The target was a response regulatory domain-containing protein from Chloroflexota.

Target sequence, possibly one domain of the protein: MVDTTKSQPIILIVEDTIDFAEMTMRILERIGIHAFHTMTAPEAIDFIGQQCPDLILLDLNLPGQSGWEVLKHLNDSHIDRHVPVIVTSAYSDSANRLVGKLQNVYKYMIKPFPPQDLMQTVREVLNLEEA

Starting nanobody, numbered sequentially along the chain: QVQLVESGGGLVQAGGSLRLSCAASGFTSRPFYMAWYRQAPGKEREWVAAILLPGGQTKYADSVKGRFTISRDNAKNTVYLQMNSLKPEDTAVYYCYVFSDYDYWGQGTQVTVSA

Folding the sequences together gives this model.
């Protein structure tokens, strides 16, 4: 089939640092994806309620540990499907290793990560063809 | 035309120091990420250190942590790698890498550390 009308994946970036969000959006543009961005956990939760994302890129370093509220919402919500999460953080300590074992979390990435590592991880989790 | 020009390589005795520079020019999109990679003869290119340009966050490979420092001069679009306590295993061609709208690589600068 040569139908080109399929929808783009819905990717949500949850990141309170505008410069990190801009970099992440540029990285995703290299693989043909235009992501949505929210700065706070309440905004992210509102977005999820309006449109179920195919993937969430979640910064755990949101103020007040509110990144955990997004993960809790995904676990508690009435969403019909599993939403994979790539967690990003500036920290690599043992508590952060436990985050990587949560069932929604596909991968834990420590900032700054090579842009190619994010491209590869997103292609893998969304089962996209190599460009 | 984007250009990355590395400098500061050379021959140094173990325990010595070198400072690499990478001058970046010709970008139409703001650089976000600058890094140093290195490649020893017969080995794959490996990541060494990175800096995010707007926020200045840094990260280092375990093999260089505590000895190498990455820094930048945003006014000149230049990134530096200060290499202290050099070891023979640091011998490699060091490459500058910049991400903006694309991946850009420099031509490399040789660092040789003698025992």
């Amino acid at each position: 089939m040569v139908d080109t009308t399929k929808s783009q994946p819905i990717i949500l970036i949850v990141e309170d640092t505008i410069d990190f969000a801009e970099m992440t959006m540029r990285i995703l543009e290299r693989i043909g994806i235009h992501a949505f961005h929210t700065m706070t956990a309440p905004e992210a939760i509102d977005f999820i309620g309006q449109q179920c994302p195919d993937l969430i890129l979640l910064d755990l370093n949101l103020p007040g540990q509110s990144g955990w509220e997004v993960l809790k919402h995904l676990n508690d919500s009435h969403i019909d499907r599993h939403v994979p999460v790539i967690v990003t953080s500036a920290y690599s300590d043992s508590a952060n290793r436990l985050v990587g074992k949560l069932q929604n979390v596909y991968k834990y990435m420590i900032k700054p990560f090579p842009p190619q590592d994010l491209m590869q991880t997103v292609r893998e989790v969304l089962n996209l063809e190599e460009a | 035309q984007v250009q990355l020009v590395e400098s500061g390589g050379g021959l140094v005795q173990a325990g010595g120091s070198l400072r690499l520079s990478c001058a970046a020019s010709g970008f139409t999109s703001r650089p976000f990420y600058m890094a140093w990679y290195r490649q020893a003869p017969g080995k794959e290119r490996e990541w060494v250190a990175a800096i995010l340009l707007p926020g200045g966050q840094t990260k280092y490979a375990d093999s260089v942590k505590g000895r190498f420092t990455i820094s930048r001069d945003n006014a000149k679009n230049t990134v530096y790698l200060q290499m202290n306590s050099l070891k023979p295993e640091d011998t490699a061609v060091y490459y500058c890498y910049v991400f903006s709208d694309y991946d850009y690589w420099g031509q490399g600068t040789q660092v040789t550390v003698s025992a």

All structures and outcomes here were computed by structure prediction, and none was measured.

The first variant changed Y to S at position 33, in the binder's CDR1, and per the model this probably lowered affinity. The tyrosine had lain against target M23 and the stretch P112, F113, P114 and P115. With serine, the complex could not be modelled reliably. A broad ring suits such a nonpolar surface, and a short polar side chain presumably left it uncovered. The starting design remained the template.

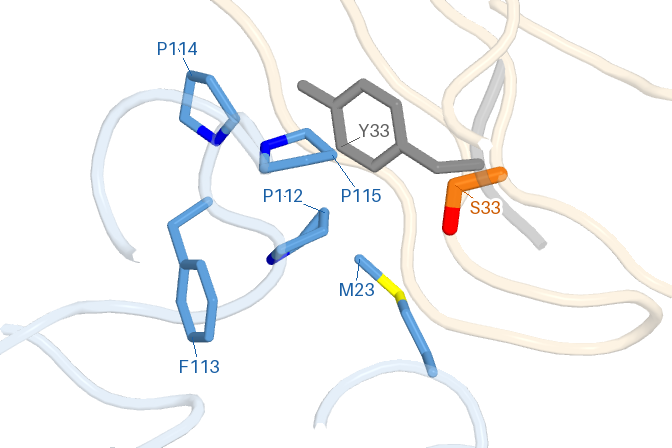
Y to S at position 33, overlaid on the earlier pose near target M23 and P112 to P115, with the old side chain gray, the new one orange and target residues blue. In every panel, a dashed line is a polar contact in that particular model; the text counts only contacts that most of the models share.

With D to E at position 103, in CDR3, the binder was predicted to grip the target better. The aspartate had formed a salt bridge with target R30. Glutamate, one methylene longer, instead hydrogen-bonded to target Q116 and touched M119, while binder Y37 and Y97 also gained contacts with Q116. These additions apparently outweighed the lost ion pair, and the variant became the template.

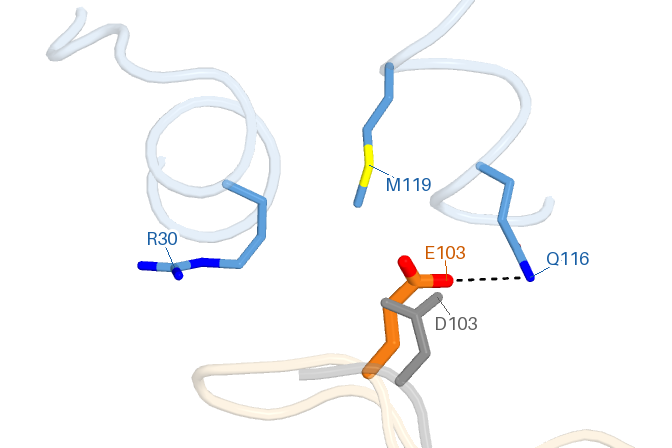
D to E at position 103, with target R30, Q116 and M119.

The modelled interface after F to I at position 32, in CDR1, was plausibly less stable. Both side chains met E22, M23 and R26 on a target helix, so the contacts alone did not explain the loss. The branched isoleucine may have fitted that surface less comfortably. The template kept phenylalanine.

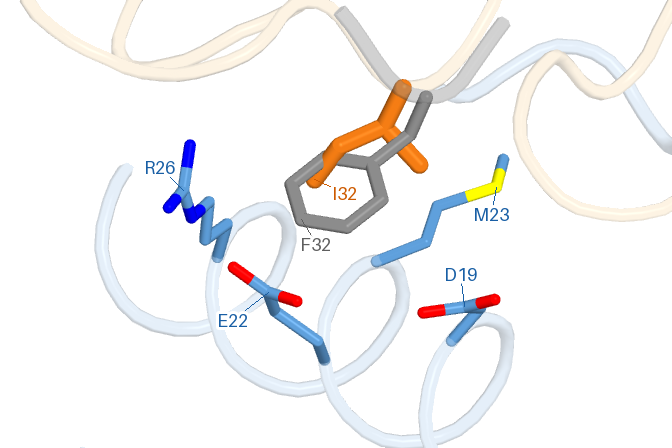
F to I at position 32, with target D19, E22, M23 and R26.

When L to V at position 52, in CDR2, was compared with the template, predicted binding favored the template by a wide margin. Leucine had nestled against target F20, M23 and P112, and no dependable binding arrangement emerged for valine. Although equally nonpolar, valine is shorter and probably could not fill the same space.

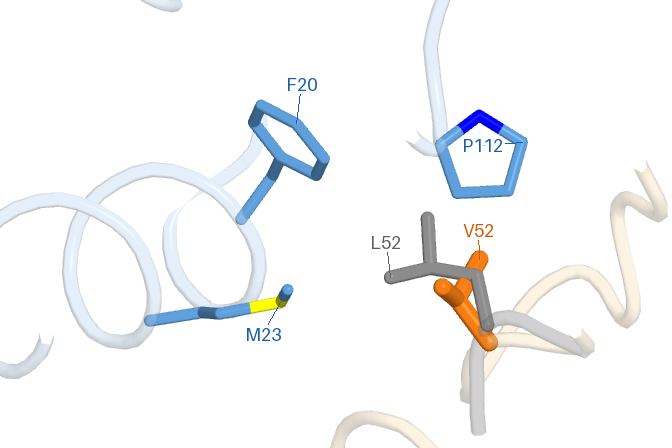
L to V at position 52, with target F20, M23 and P112.

According to the model, Y to N at position 33 probably reduced affinity sharply. The variant had no trustworthy placement on the target. Like serine, a small polar amide seemed a poor replacement for a ring spanning target M23 and the proline-rich stretch, and tyrosine stayed.

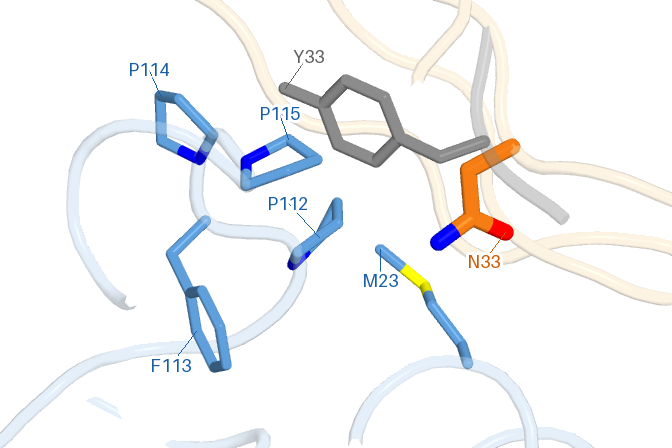
Y to N at position 33, overlaid on the earlier pose, with target M23 and P112 to P115.

With P to S at position 54, in CDR2, the binder was expected to hold the target more firmly. Proline had simply rested against target D19, whereas serine kept that contact and added a hydrogen bond. The gain could not be assigned to that bond with certainty, since exchanging proline for a small residue also frees the backbone. The substitution entered the template.

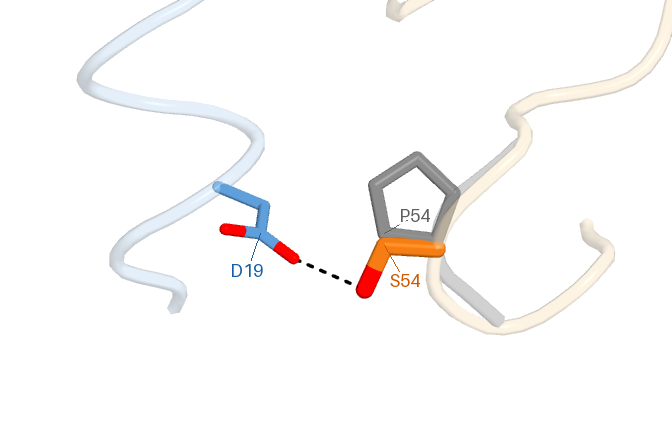
P to S at position 54, with target D19.

After F to D at position 32, the computed interface was plausibly less stable. Where phenylalanine had covered target E22, M23 and R26, aspartate only grazed M23, and binder R30 lost its salt bridge to target E22. A negative charge was probably unwelcome so close to the target's acidic D19 and E22. The substitution was dropped.

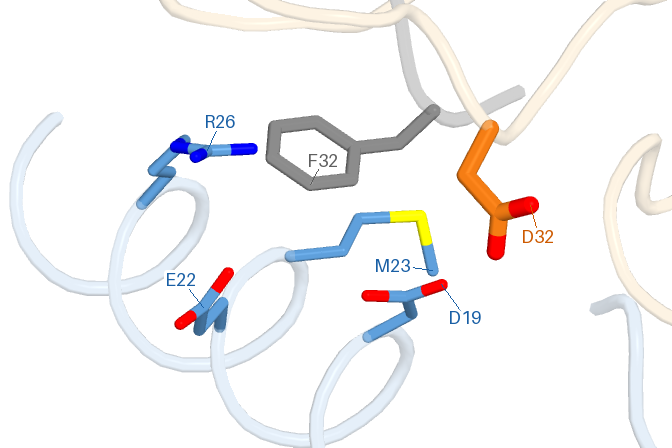
F to D at position 32, with target D19, E22, M23 and R26.

For A to F at position 50, in CDR2, the predicted advantage lay heavily with the template. Alanine had only brushed target P112, and the phenylalanine variant could not be positioned with confidence. The light contact evidently did not mean there was room for a ring.

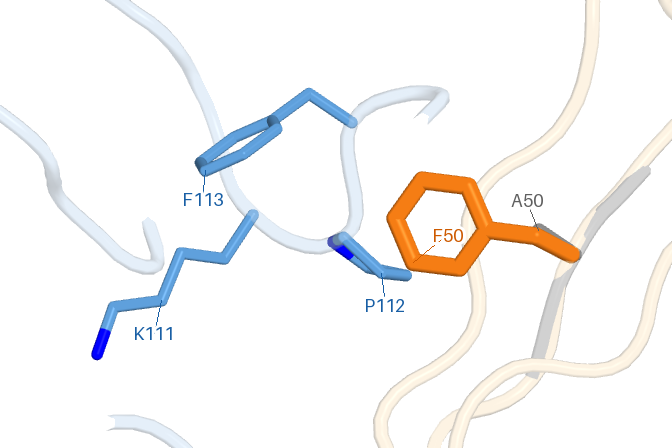
A to F at position 50, overlaid on the earlier pose, with target K111, P112 and F113.

Per the model, S to H at position 54 probably weakened binding greatly. Histidine still touched and hydrogen-bonded to target D19, so the contacts offered no explanation. Its bulk may have been awkward here, and serine was retained.

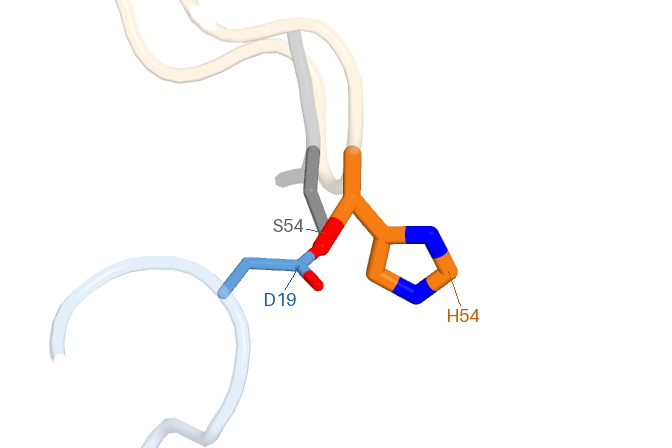
S to H at position 54, with target D19.

With T to L at position 58, in CDR2, the binder was predicted to grip the target less well. Both residues made only marginal contact with target P112. The added hydrophobic bulk gained no new partner, and the cause of the decline was unclear. Threonine stayed.

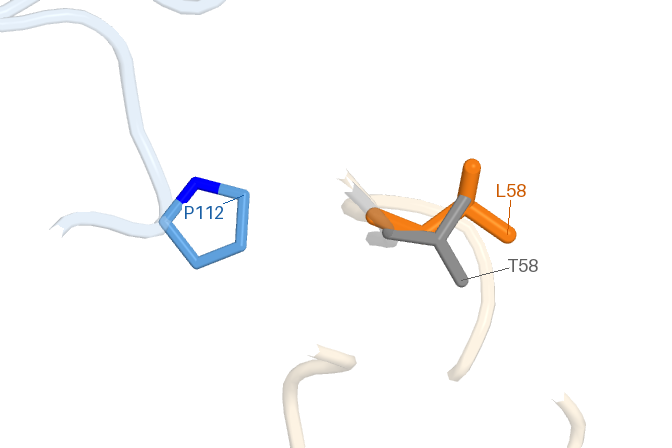
T to L at position 58, with target P112.

The modelled interface after F to Y at position 99, in CDR3, was plausibly far less stable. Phenylalanine had sat among target M23, R26, I27, R30 and P115, but tyrosine gave no reliable complex. A hydroxyl in such an enclosed site needs both space and a hydrogen-bonding partner, and it may have lacked either. The template was unchanged.

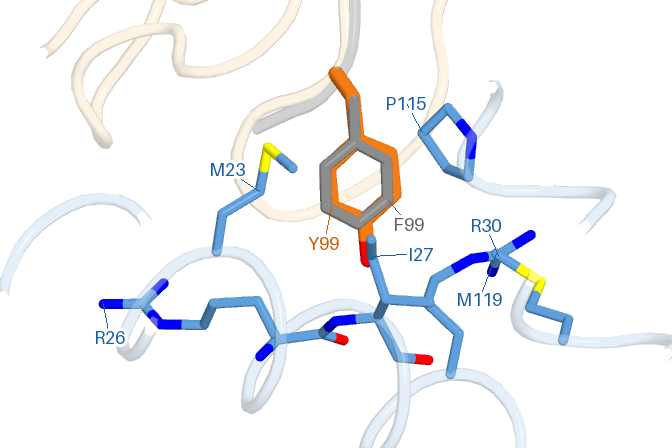
F to Y at position 99, overlaid on the earlier pose, with target M23, R26, I27, R30 and P115.

Set against the template, F to N at position 32 produced a tie in predicted binding. Of the ring's partners, asparagine kept only target M23, and binder R30 lost its salt bridges to target D19 and E22. Binder Y33 gave up target P114 but hydrogen-bonded to the backbone of F113, and binder A50 settled against target P112. These gains may have offset the losses, with the neutral amide also avoiding aspartate's charge. Phenylalanine remained in the template.

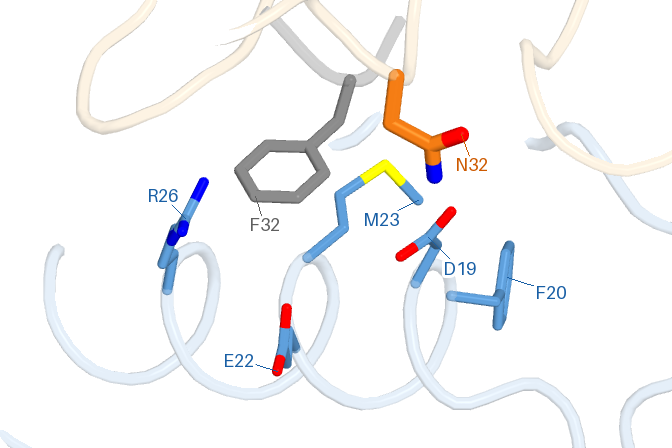
F to N at position 32, with target D19, F20, E22, M23 and R26.

The model indicated that Q to W at position 57, in CDR2, probably lowered affinity substantially. Glutamine had skimmed target K111 and P112, while the tryptophan variant had no convincing bound structure. A large, rigid indole may have crowded this edge of the interface, and it was not kept.

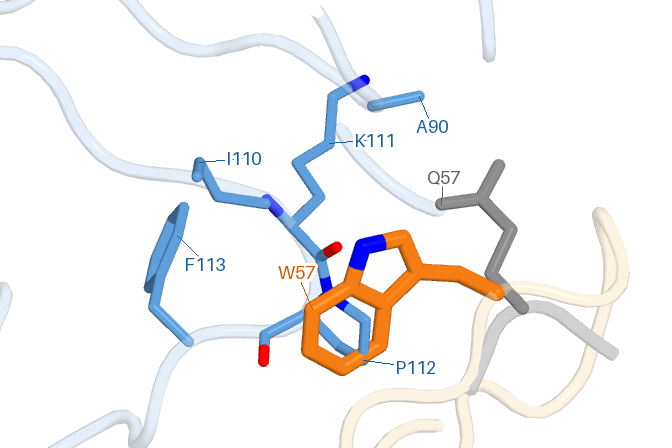
Q to W at position 57, overlaid on the earlier pose, with target A90 and I110 to F113.

With A to T at position 50, the binder was expected to hold the target far more weakly. Alanine's slight contact with target P112 gave way to a complex too uncertain to interpret. Together with the phenylalanine result, this suggested a gap too tight even for a small branched residue. Alanine stayed.

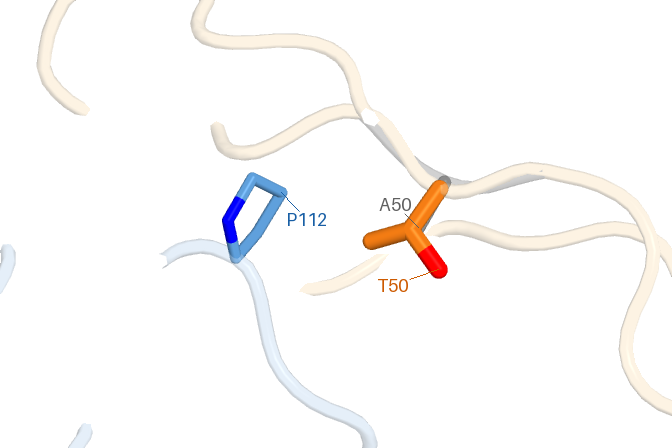
A to T at position 50, overlaid on the earlier pose, with target P112.

After Y to R at position 33, the computed interface was plausibly much less stable, and the binder's placement was again uncertain. Arginine is long, but flexible and charged, and probably could not reproduce the ring's fit against target M23 and P112 to P115. The template kept tyrosine.

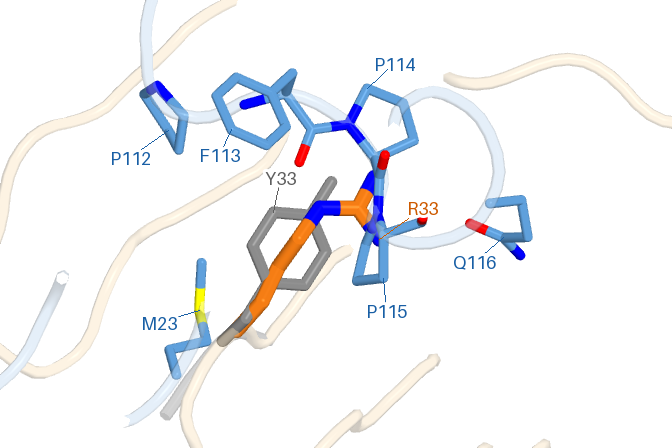
Y to R at position 33, overlaid on the earlier pose, with target M23 and P112 to Q116.

For F to Y at position 32, the advantage in predicted binding went to the variant. Tyrosine preserved the contacts with target E22, M23 and R26, reached D19, and hydrogen-bonded to E22 and R26. Binder A50 also closed against target P112, although binder R30 lost its salt bridge to target E22. Unlike the hydroxyl tried at position 99, this one had clear polar partners, which probably explained the gain. The variant became the template.

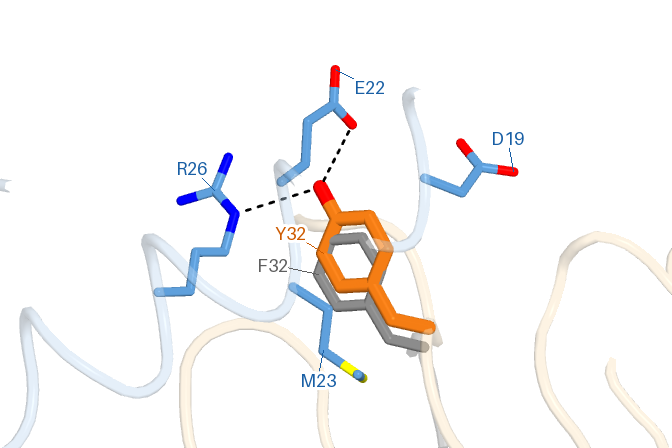
F to Y at position 32, with target D19, E22, M23 and R26.

Per the model, L to F at position 52 probably cost a great deal of affinity. The ring touched target P112 and F113 but abandoned leucine's partners F20 and M23. Binder Y32 lost contact with target D19 and E22, and binder R30 lost its salt bridge to D19. A hydrogen bond from binder Y37 to target Q116 did not compensate. The larger residue seemed to push the binder off the helix, and leucine was retained.

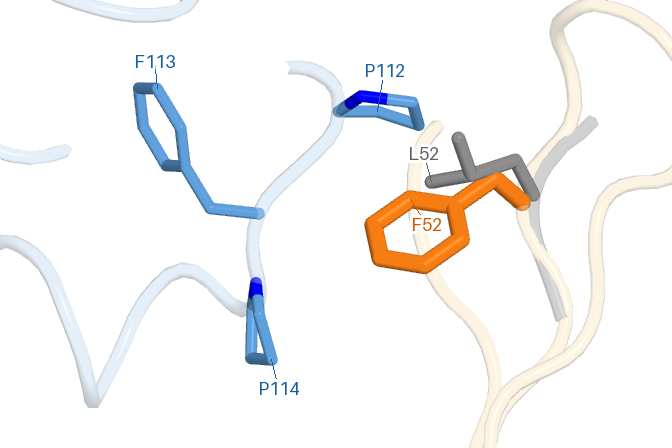
L to F at position 52, with the old binder overlaid on the new pose beside target P112, F113 and P114.

With S to A at position 54, the binder was predicted to grip the target about the same. Alanine gave up the hydrogen bond to target D19 and lay only lightly against T17, D19 and F20, while binder R30 regained its salt bridge to target E22. Given the histidine result, small size appeared to matter more here than the hydrogen bond. Serine stayed in the template.

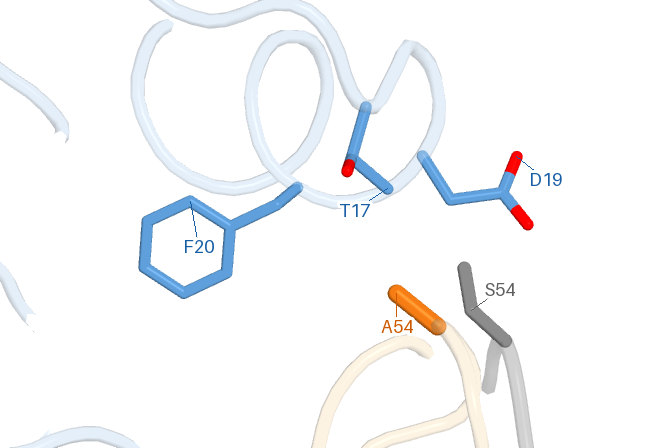
S to A at position 54, with target T17, D19 and F20.

The best design carried D to E at position 103, P to S at position 54 and F to Y at position 32. It was predicted to bind far better than the starting nanobody, with a confidently modelled interface.

Final sequence: QVQLVESGGGLVQAGGSLRLSCAASGFTSRPYYMAWYRQAPGKEREWVAAILLSGGQTKYADSVKGRFTISRDNAKNTVYLQMNSLKPEDTAVYYCYVFSDYEYWGQGTQVTVSA

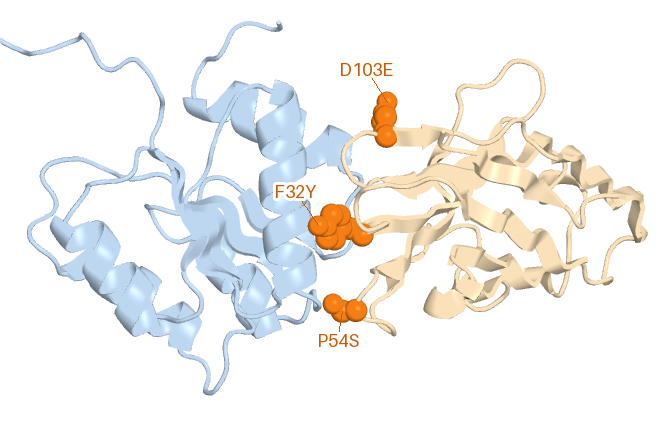
The whole final complex, with the target pale blue, the binder pale orange and the side chains that differ from the start as orange spheres.

The predictions favored a closely fitted nonpolar core on this target. Binder Y33 supplied a broad ring over target M23 and P112 to P115, and polar or charged replacements fared worse. Binder L52 suited the patch formed by target F20, M23 and P112, where both a shorter and a bulkier residue were heavily penalized. Binder F99, beside target I27 and P115, did best without a hydroxyl.

Around that core, the predictions favored polar groups with partners in reach: tyrosine at binder position 32 for target E22 and R26, and glutamate at position 103 for target Q116. Position 54 called for a small residue, serine or alanine, beside target D19. They argued against aspartate or isoleucine at position 32, and against added bulk at positions 50, 54, 57 and 58, even where the existing residue made only light contact.